# Side-chain swaps in a minibinder for replication factor A protein 3

The starting design is a helical minibinder of 92 residues, modelled against replication factor A protein 3 from Hermanssonia centrifuga.

Target sequence, possibly one domain of the protein: MSSEYVSPRVNSARLPDFVGRSVRLVGKVIRVDDNSNEMIVQASDSGEVKVKLLNDSSDVTSSYVEIIGTVLDVDTMKMMACIDMGEDLGQNTLIFF

Starting binder: QKRLTIKELSENKTEFVKIMFRRAEKYLKERGSPKAKELLEELRKKKEEGEKLVKEAEKTPEITEEARKAWNTLDFVINFDPDEALEELERQ

This is the structural model for those sequences.
Amino acid sequence: MSSEYVSPRVNSARLPDFVGRSVRLVGKVIRVDDNSNEMIVQASDSGEVKVKLLNDSSDVTSSYVEIIGTVLDVDTMKMMACIDMGEDLGQNTLIFF
Amino acid sequence: QKRLTIKELSENKTEFVKIMFRRAEKYLKERGSPKAKELLEELRKKKEEGEKLVKEAEKTPEITEEARKAWNTLDFVINFDPDEALEELERQ
Repeated sequence: MSSEYVSPRVNSARLPDFVGRSVRLVGKVIRVDDNSNEMIVQASDSGEVKVKLLNDSSDVTSSYVEIIGTVLDVDTMKMMACIDMGEDLGQNTLIFF
Repeated sequence: QKRLTIKELSENKTEFVKIMFRRAEKYLKERGSPKAKELLEELRKKKEEGEKLVKEAEKTPEITEEARKAWNTLDFVINFDPDEALEELERQ
């Protein structure tokens, strides 16, 4: 469109309202499954979200991340970018897939 | 069974508040303008308000309107985007 558009930041309860659209979701990484190329994050409302990775993710090094991606279903996202929300303030590390 | 208590739900949300507030605080302090300082104080006030409301809500075992108000207040902090908020203020 005419200017940079920033996706809305949502928690897990809002995902059903955004199916097919891009959102930003902050979550705590619960587990990473290398075999299925997925991870599970827990959002601030305690809901768990399955995040599908399209390519090998090199490293998720923090317990807390912001997932930027497309909502696939009521509890599932396809990841486009992953920002490390770790203990270092002011630095954003983007991991593109 | 997977029902979480008010305490468990609130503890998780409080961890997100801690992280997201620290990031917003650092960003706003690095910008340092009068408007950035104003936003930081407003955000800090909201964080303290939400934390106080959670402490009161945790005294009751049932989910109440007060618990929902507490969580909504904390959600404001978690979902706060300091970059967008500051750009909007400076555009005025």

Every structure and verdict here comes from prediction, and no affinity has been measured.

The binder lays helix 1 across the target's strands and neighbouring loops. Its Phe16 rests against target Val26, Gly27, Ala43, Ser44 and Tyr64, flanked by binder Ile19 on Tyr64 and Met20 on Val26 and Met85. Binder Asn12 hydrogen-bonds to target Ser46 and the backbone of Ala43 and Ser44. Farther along, binder Arg23 reaches target Met85 and Asn92, and Lys26 meets Gly90.

Helix 3 sets Ile78 against target Ser44. In the following binder loop, the Phe80 backbone hydrogen-bonds to target Arg9, and Asp81 forms a salt bridge with target Arg24.

Each mutant is built from, and compared with, the current lead, initially this starting design. Swaps always refer to binder positions.

## 1. M20F

The predicted effect of M20F is strongly negative. Binder Met20 lies against target Val26 and Met85, but with phenylalanine the complex cannot be modelled reliably. Both side chains are hydrophobic, so shape is the likely issue: methionine can bend to fit where a rigid ring cannot.

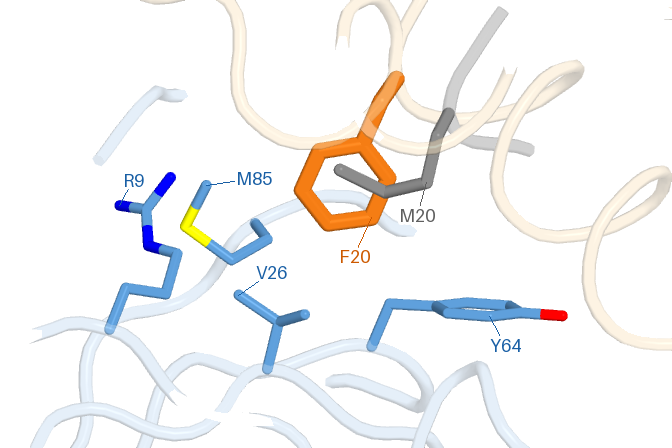
M20F near target Arg9, Val26, Tyr64 and Met85, with the old side chain gray, the new one orange and target residues blue. In every panel, a dashed line is a polar contact in that particular model; only those that persist from model to model count as bonds in the text.

## 2. F16Y, M20I and D81F

Together, F16Y, M20I and D81F have a large negative predicted effect, and no trustworthy binding mode emerges. Tyrosine adds a hydroxyl to the ring beside target Val26, isoleucine replaces a flexible methionine with a branched chain, and phenylalanine removes the charge that pairs with target Arg24. Any of these could be responsible.

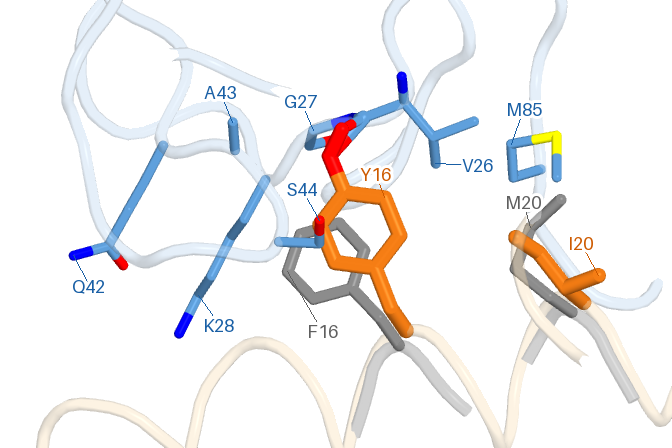
F16Y and M20I with target residues including Val26, Gly27, Ser44 and Met85.

## 3. K13E

K13E alone gives a sharply negative prediction. Binder Lys13 only grazes target Ser44 and Asp45, yet the mutant has no dependable placement on the target. Reversing the charge may set up repulsion with Asp45, which could matter even with little direct contact.

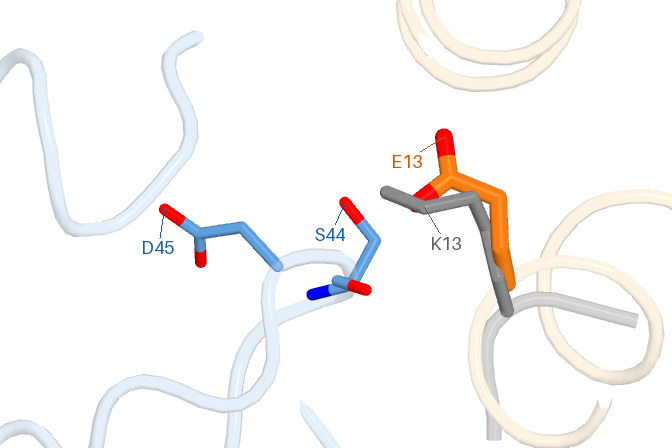
K13E beside target Ser44 and Asp45.

## 4. F16R

For F16R, the predicted effect is again strongly negative, and the binder's position becomes uncertain. The original ring covers a largely nonpolar surface around target Val26, Gly27, Ala43 and Tyr64. Arginine probably fills that space poorly and brings a charge that is costly to shield from water.

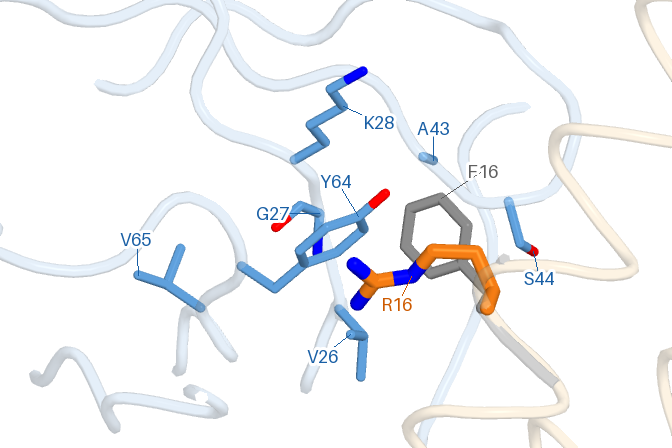
F16R, laid onto the earlier design's pose, with target residues including Val26, Gly27, Ala43 and Tyr64.

## 5. K13A, E15A and N79L

Combining K13A, E15A and N79L has a positive predicted effect, and this mutant becomes the current lead. Where binder Asn79 only brushed target Arg9, leucine settles against Arg9 and Val10, plausibly because it suits valine and the hydrocarbon stem of arginine.

The alanines stay peripheral, Ala13 near target Ser44 and Ala15 near target Tyr64 and Asp88. Elsewhere, binder Met20 gains contact with target Arg9, and binder Asp75 gains a hydrogen bond to target Asn11. No single swap can be credited, but the lysine at position 13 is evidently not essential.

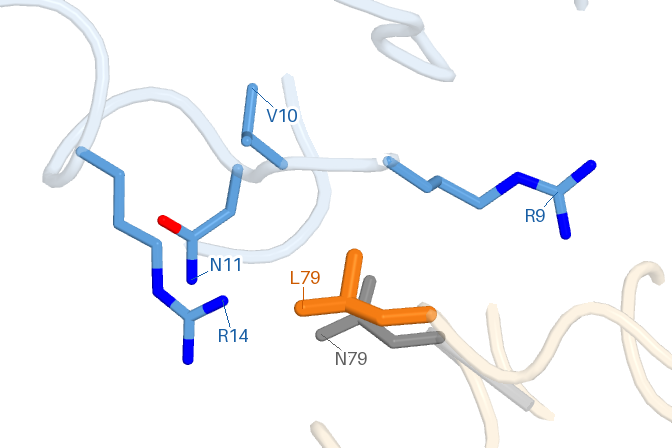
N79L beside target Arg9, Val10, Asn11 and Arg14.

## 6. Q1L, A15N and E84V

The prediction turns heavily negative with Q1L, A15N and E84V. In the current lead, Gln1 has no lasting target contact, Ala15 skims target Tyr64 and Asp88, and Glu84 leans on target Val6. The mutant cannot be placed with confidence. Asparagine and valine both favor helices less than the residues they replace, which might contribute, but the cause is unresolved.

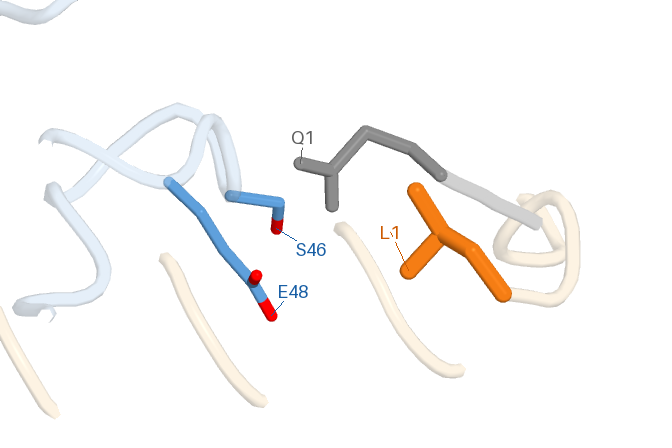
Q1L, laid onto the earlier design's pose, with target Ser46 and Glu48.

## 7. F16P

F16P has a severely negative predicted effect, leaving no credible model of the complex. Proline removes the aromatic contact with target Val26, Tyr64 and their neighbours. It also lacks a backbone amide hydrogen, so it may distort helix 1.

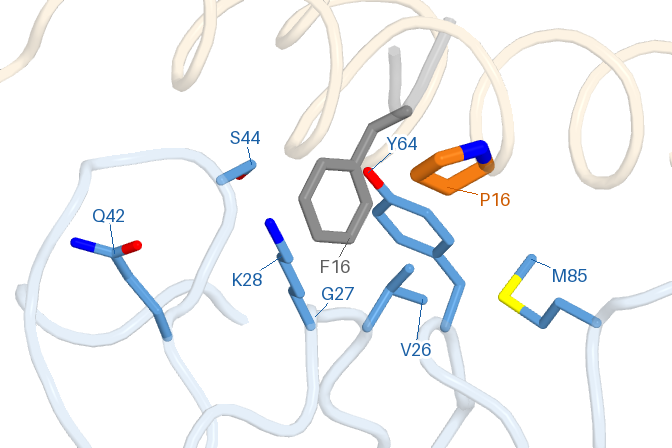
F16P with target residues including Val26, Gly27, Ser44 and Tyr64.

## 8. N12H

The predicted effect of N12H is neutral, so Asn12 stays. Histidine keeps the hydrogen bond to the target's Ala43 backbone, loses those to Ser44 and Ser46, and instead rests against both serines and Gln42. The ring's added contact seems to offset the lost bonds.

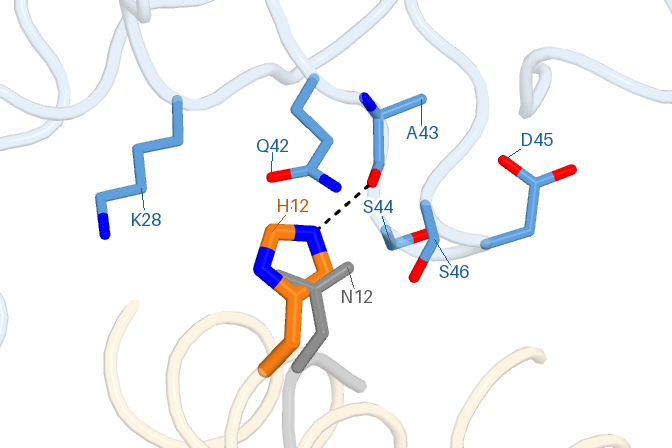
N12H with target residues including Gln42, Ala43, Ser44 and Ser46.

## 9. R23Y, I78L and E84L

R23Y, I78L and E84L together come out negative in the prediction. Binder Tyr23 and Leu78 preserve their predecessors' contacts with target Met85 and Ser44, respectively. Leu84 gives up target Val6 for a glancing approach to Arg24, and binder Asp75 loses its hydrogen bond to target Asn11. These losses may explain the decline, though the swaps cannot be separated.

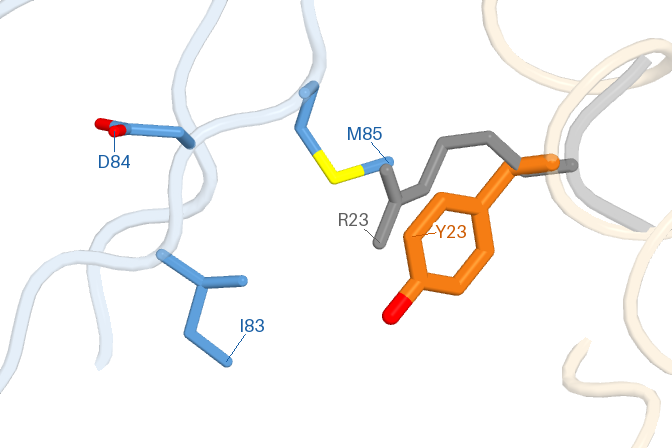
R23Y near target Ile83, Asp84 and Met85.

## 10. Q1H

Q1H is predicted to be neutral and is not kept. Neither glutamine nor histidine makes sustained contact with the target from this end of the binder, consistent with the lack of change.

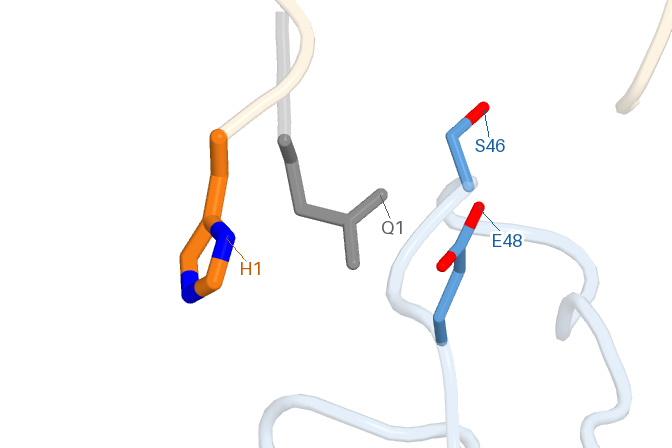
Q1H with target Ser46 and Glu48.

## 11. D81W

With D81W, the predicted effect is negative. Binder Asp81 forms a salt bridge with target Arg24, whereas tryptophan finds no stable partner. Because this swap comes alone, it suggests that the charge pair is useful and that a large ring does not replace it.

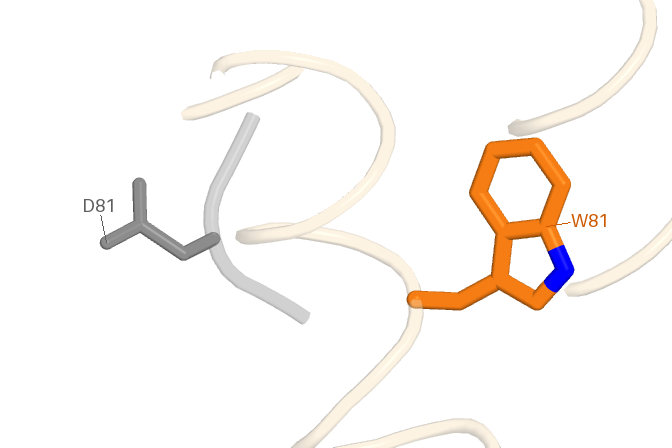
D81W, with the old binder laid onto the new pose and no target residue close enough to draw.

## 12. L9I

L9I produces a positive predicted effect and is carried into the current lead. Binder Leu9 lightly contacts target Asp45 and Ser46, while isoleucine just reaches Ser46. These contacts do not explain the gain, although different branching could subtly change how helix 1 sits.

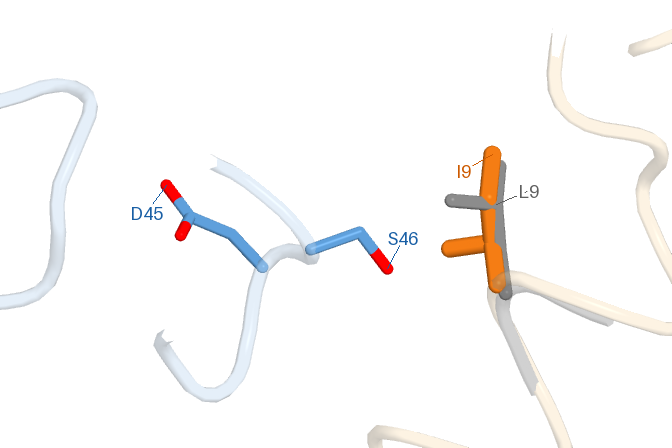
L9I beside target Asp45 and Ser46.

## 13. E87A

The predicted effect is neutral for E87A, and the current lead stands. Position 87, in the binder's helix 4, has no persistent target contact with either side chain. Binder Glu84 picks up contact with target Ser3, without apparent benefit.

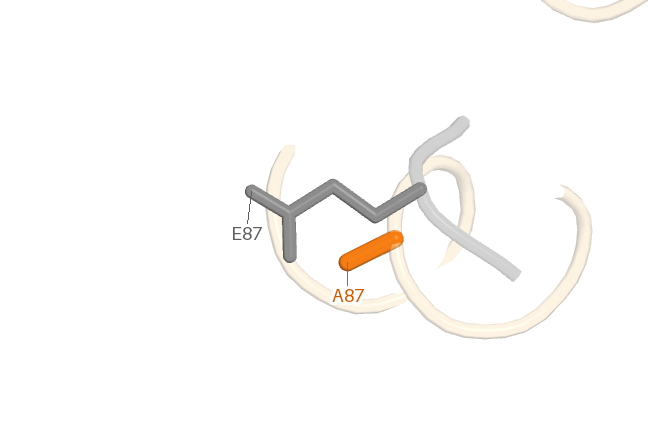
E87A, with no target residue close enough to draw.

## 14. R22M

R22M also proves neutral in the prediction and is left behind. Binder Arg22 has only marginal contact with target Ile95, and methionine has no regular partner. Neither that contact nor the positive charge appears important.

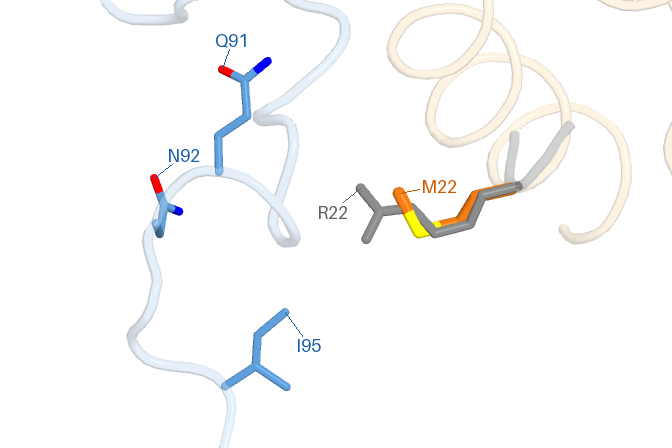
R22M with target Gln91, Asn92 and Ile95.

## 15. A15H, I78M and F80W

A large negative predicted effect follows A15H, I78M and F80W. Locally, little changes: binder His15 still grazes target Tyr64, though it loses alanine's light contact with Gln91. Binder Met78 still meets target Ser44, and the Trp80 backbone still bonds to target Arg9.

The binder as a whole shifts, however. Its Ile19 loses target Met85, while its Leu79 gains target Asn11. Added bulk may unseat helix 1, but no individual swap can be blamed.

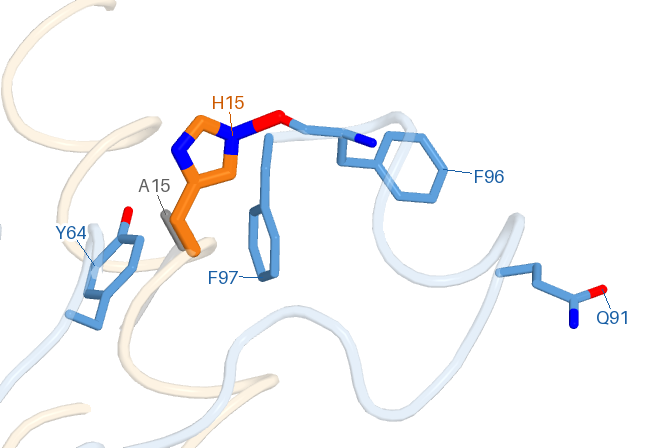
A15H with target Tyr64, Gln91, Phe96 and Phe97.

## 16. R22V, D75P and L79F

For R22V, D75P and L79F, the combined predicted effect is strongly negative. Binder Val22 drops the faint contact with target Ile95, a loss that was harmless with methionine. Phe79 retains target Arg9 and Val10 and adds Asn11.

Pro75, however, cannot make aspartate's hydrogen bond to target Asn11 and may bend helix 3. Binder Asn12 also loses its bond to the target's Ser44 backbone. Proline is a plausible culprit, though it is not tested alone.

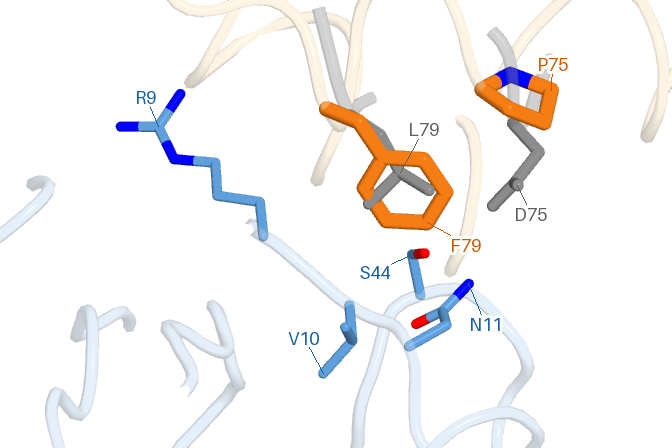
L79F and D75P with target Arg9, Val10, Asn11 and Ser44.

## 17. D75Q

D75Q has a positive predicted effect and joins the current lead. Like aspartate, glutamine hydrogen-bonds to target Asn11. It also bonds to the side chain and backbone of target Ser44 and lies against Ser44 and Asp45, while binder Leu79 gains contact with target Asn11.

Glutamine is longer and can both donate and accept hydrogen bonds, which probably lets it bridge these two target loops. Removing a negative charge near Asp45 may help as well.

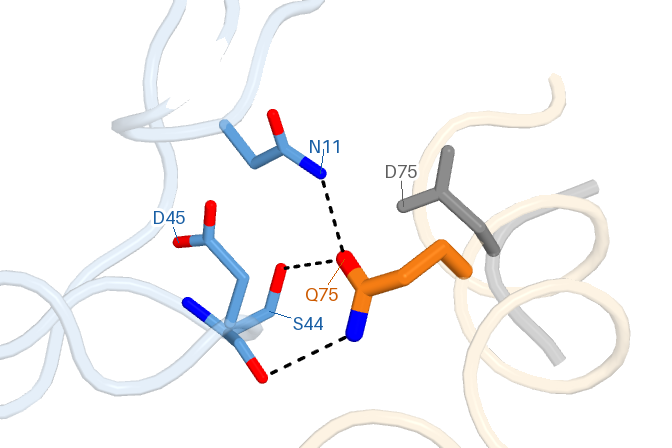
D75Q with target Asn11, Ser44 and Asp45.

## What this target wants from a binder

The best design overall carries L9I, K13A, E15A, D75Q and N79L. It is predicted to be far better than the start, with a confidently modelled interface.

Final binder: QKRLTIKEISENATAFVKIMFRRAEKYLKERGSPKAKELLEELRKKKEEGEKLVKEAEKTPEITEEARKAWNTLQFVILFDPDEALEELERQ

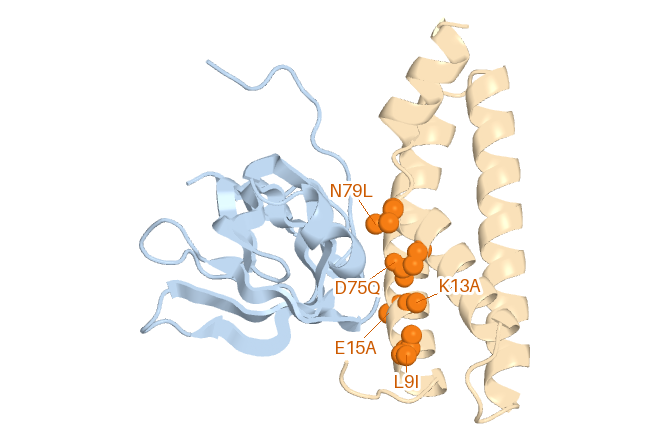
The final complex, with the target pale blue, the binder pale orange and side chains that differ from the start as orange spheres.

The predictions favor a closely fitted hydrophobic centre on helix 1. Binder Phe16 covers the target surface around Val26, Gly27, Ala43 and Tyr64, and flexible Met20 fits against target Arg9, Val26 and Met85. Binder Ile19 and Arg23 extend the contact over target Met85.

Around that centre, they favor matched polar groups. Asparagine at binder position 12 engages target Ala43, Ser44 and Ser46, with histidine about as good. Glutamine at 75 links target Asn11 and Ser44, and aspartate at 81 pairs with target Arg24. Between these, binder Ile78 meets target Ser44, and the Phe80 backbone bonds to target Arg9.

Leucine at 79, against target Arg9, Val10 and Asn11, is favored together with alanines at 13 and 15, though their separate contributions are unknown. Isoleucine is preferred to leucine at 9 for unclear reasons, while binder positions 1, 22 and 87 tolerate the single swaps tried.

The predictions argue against arginine or proline at binder position 16, phenylalanine at 20, glutamate at 13 near target Asp45, and trading the salt bridge at 81 for an aromatic ring. Proline at 75 and larger residues at 15 also warrant caution, although that evidence comes only from combined swaps.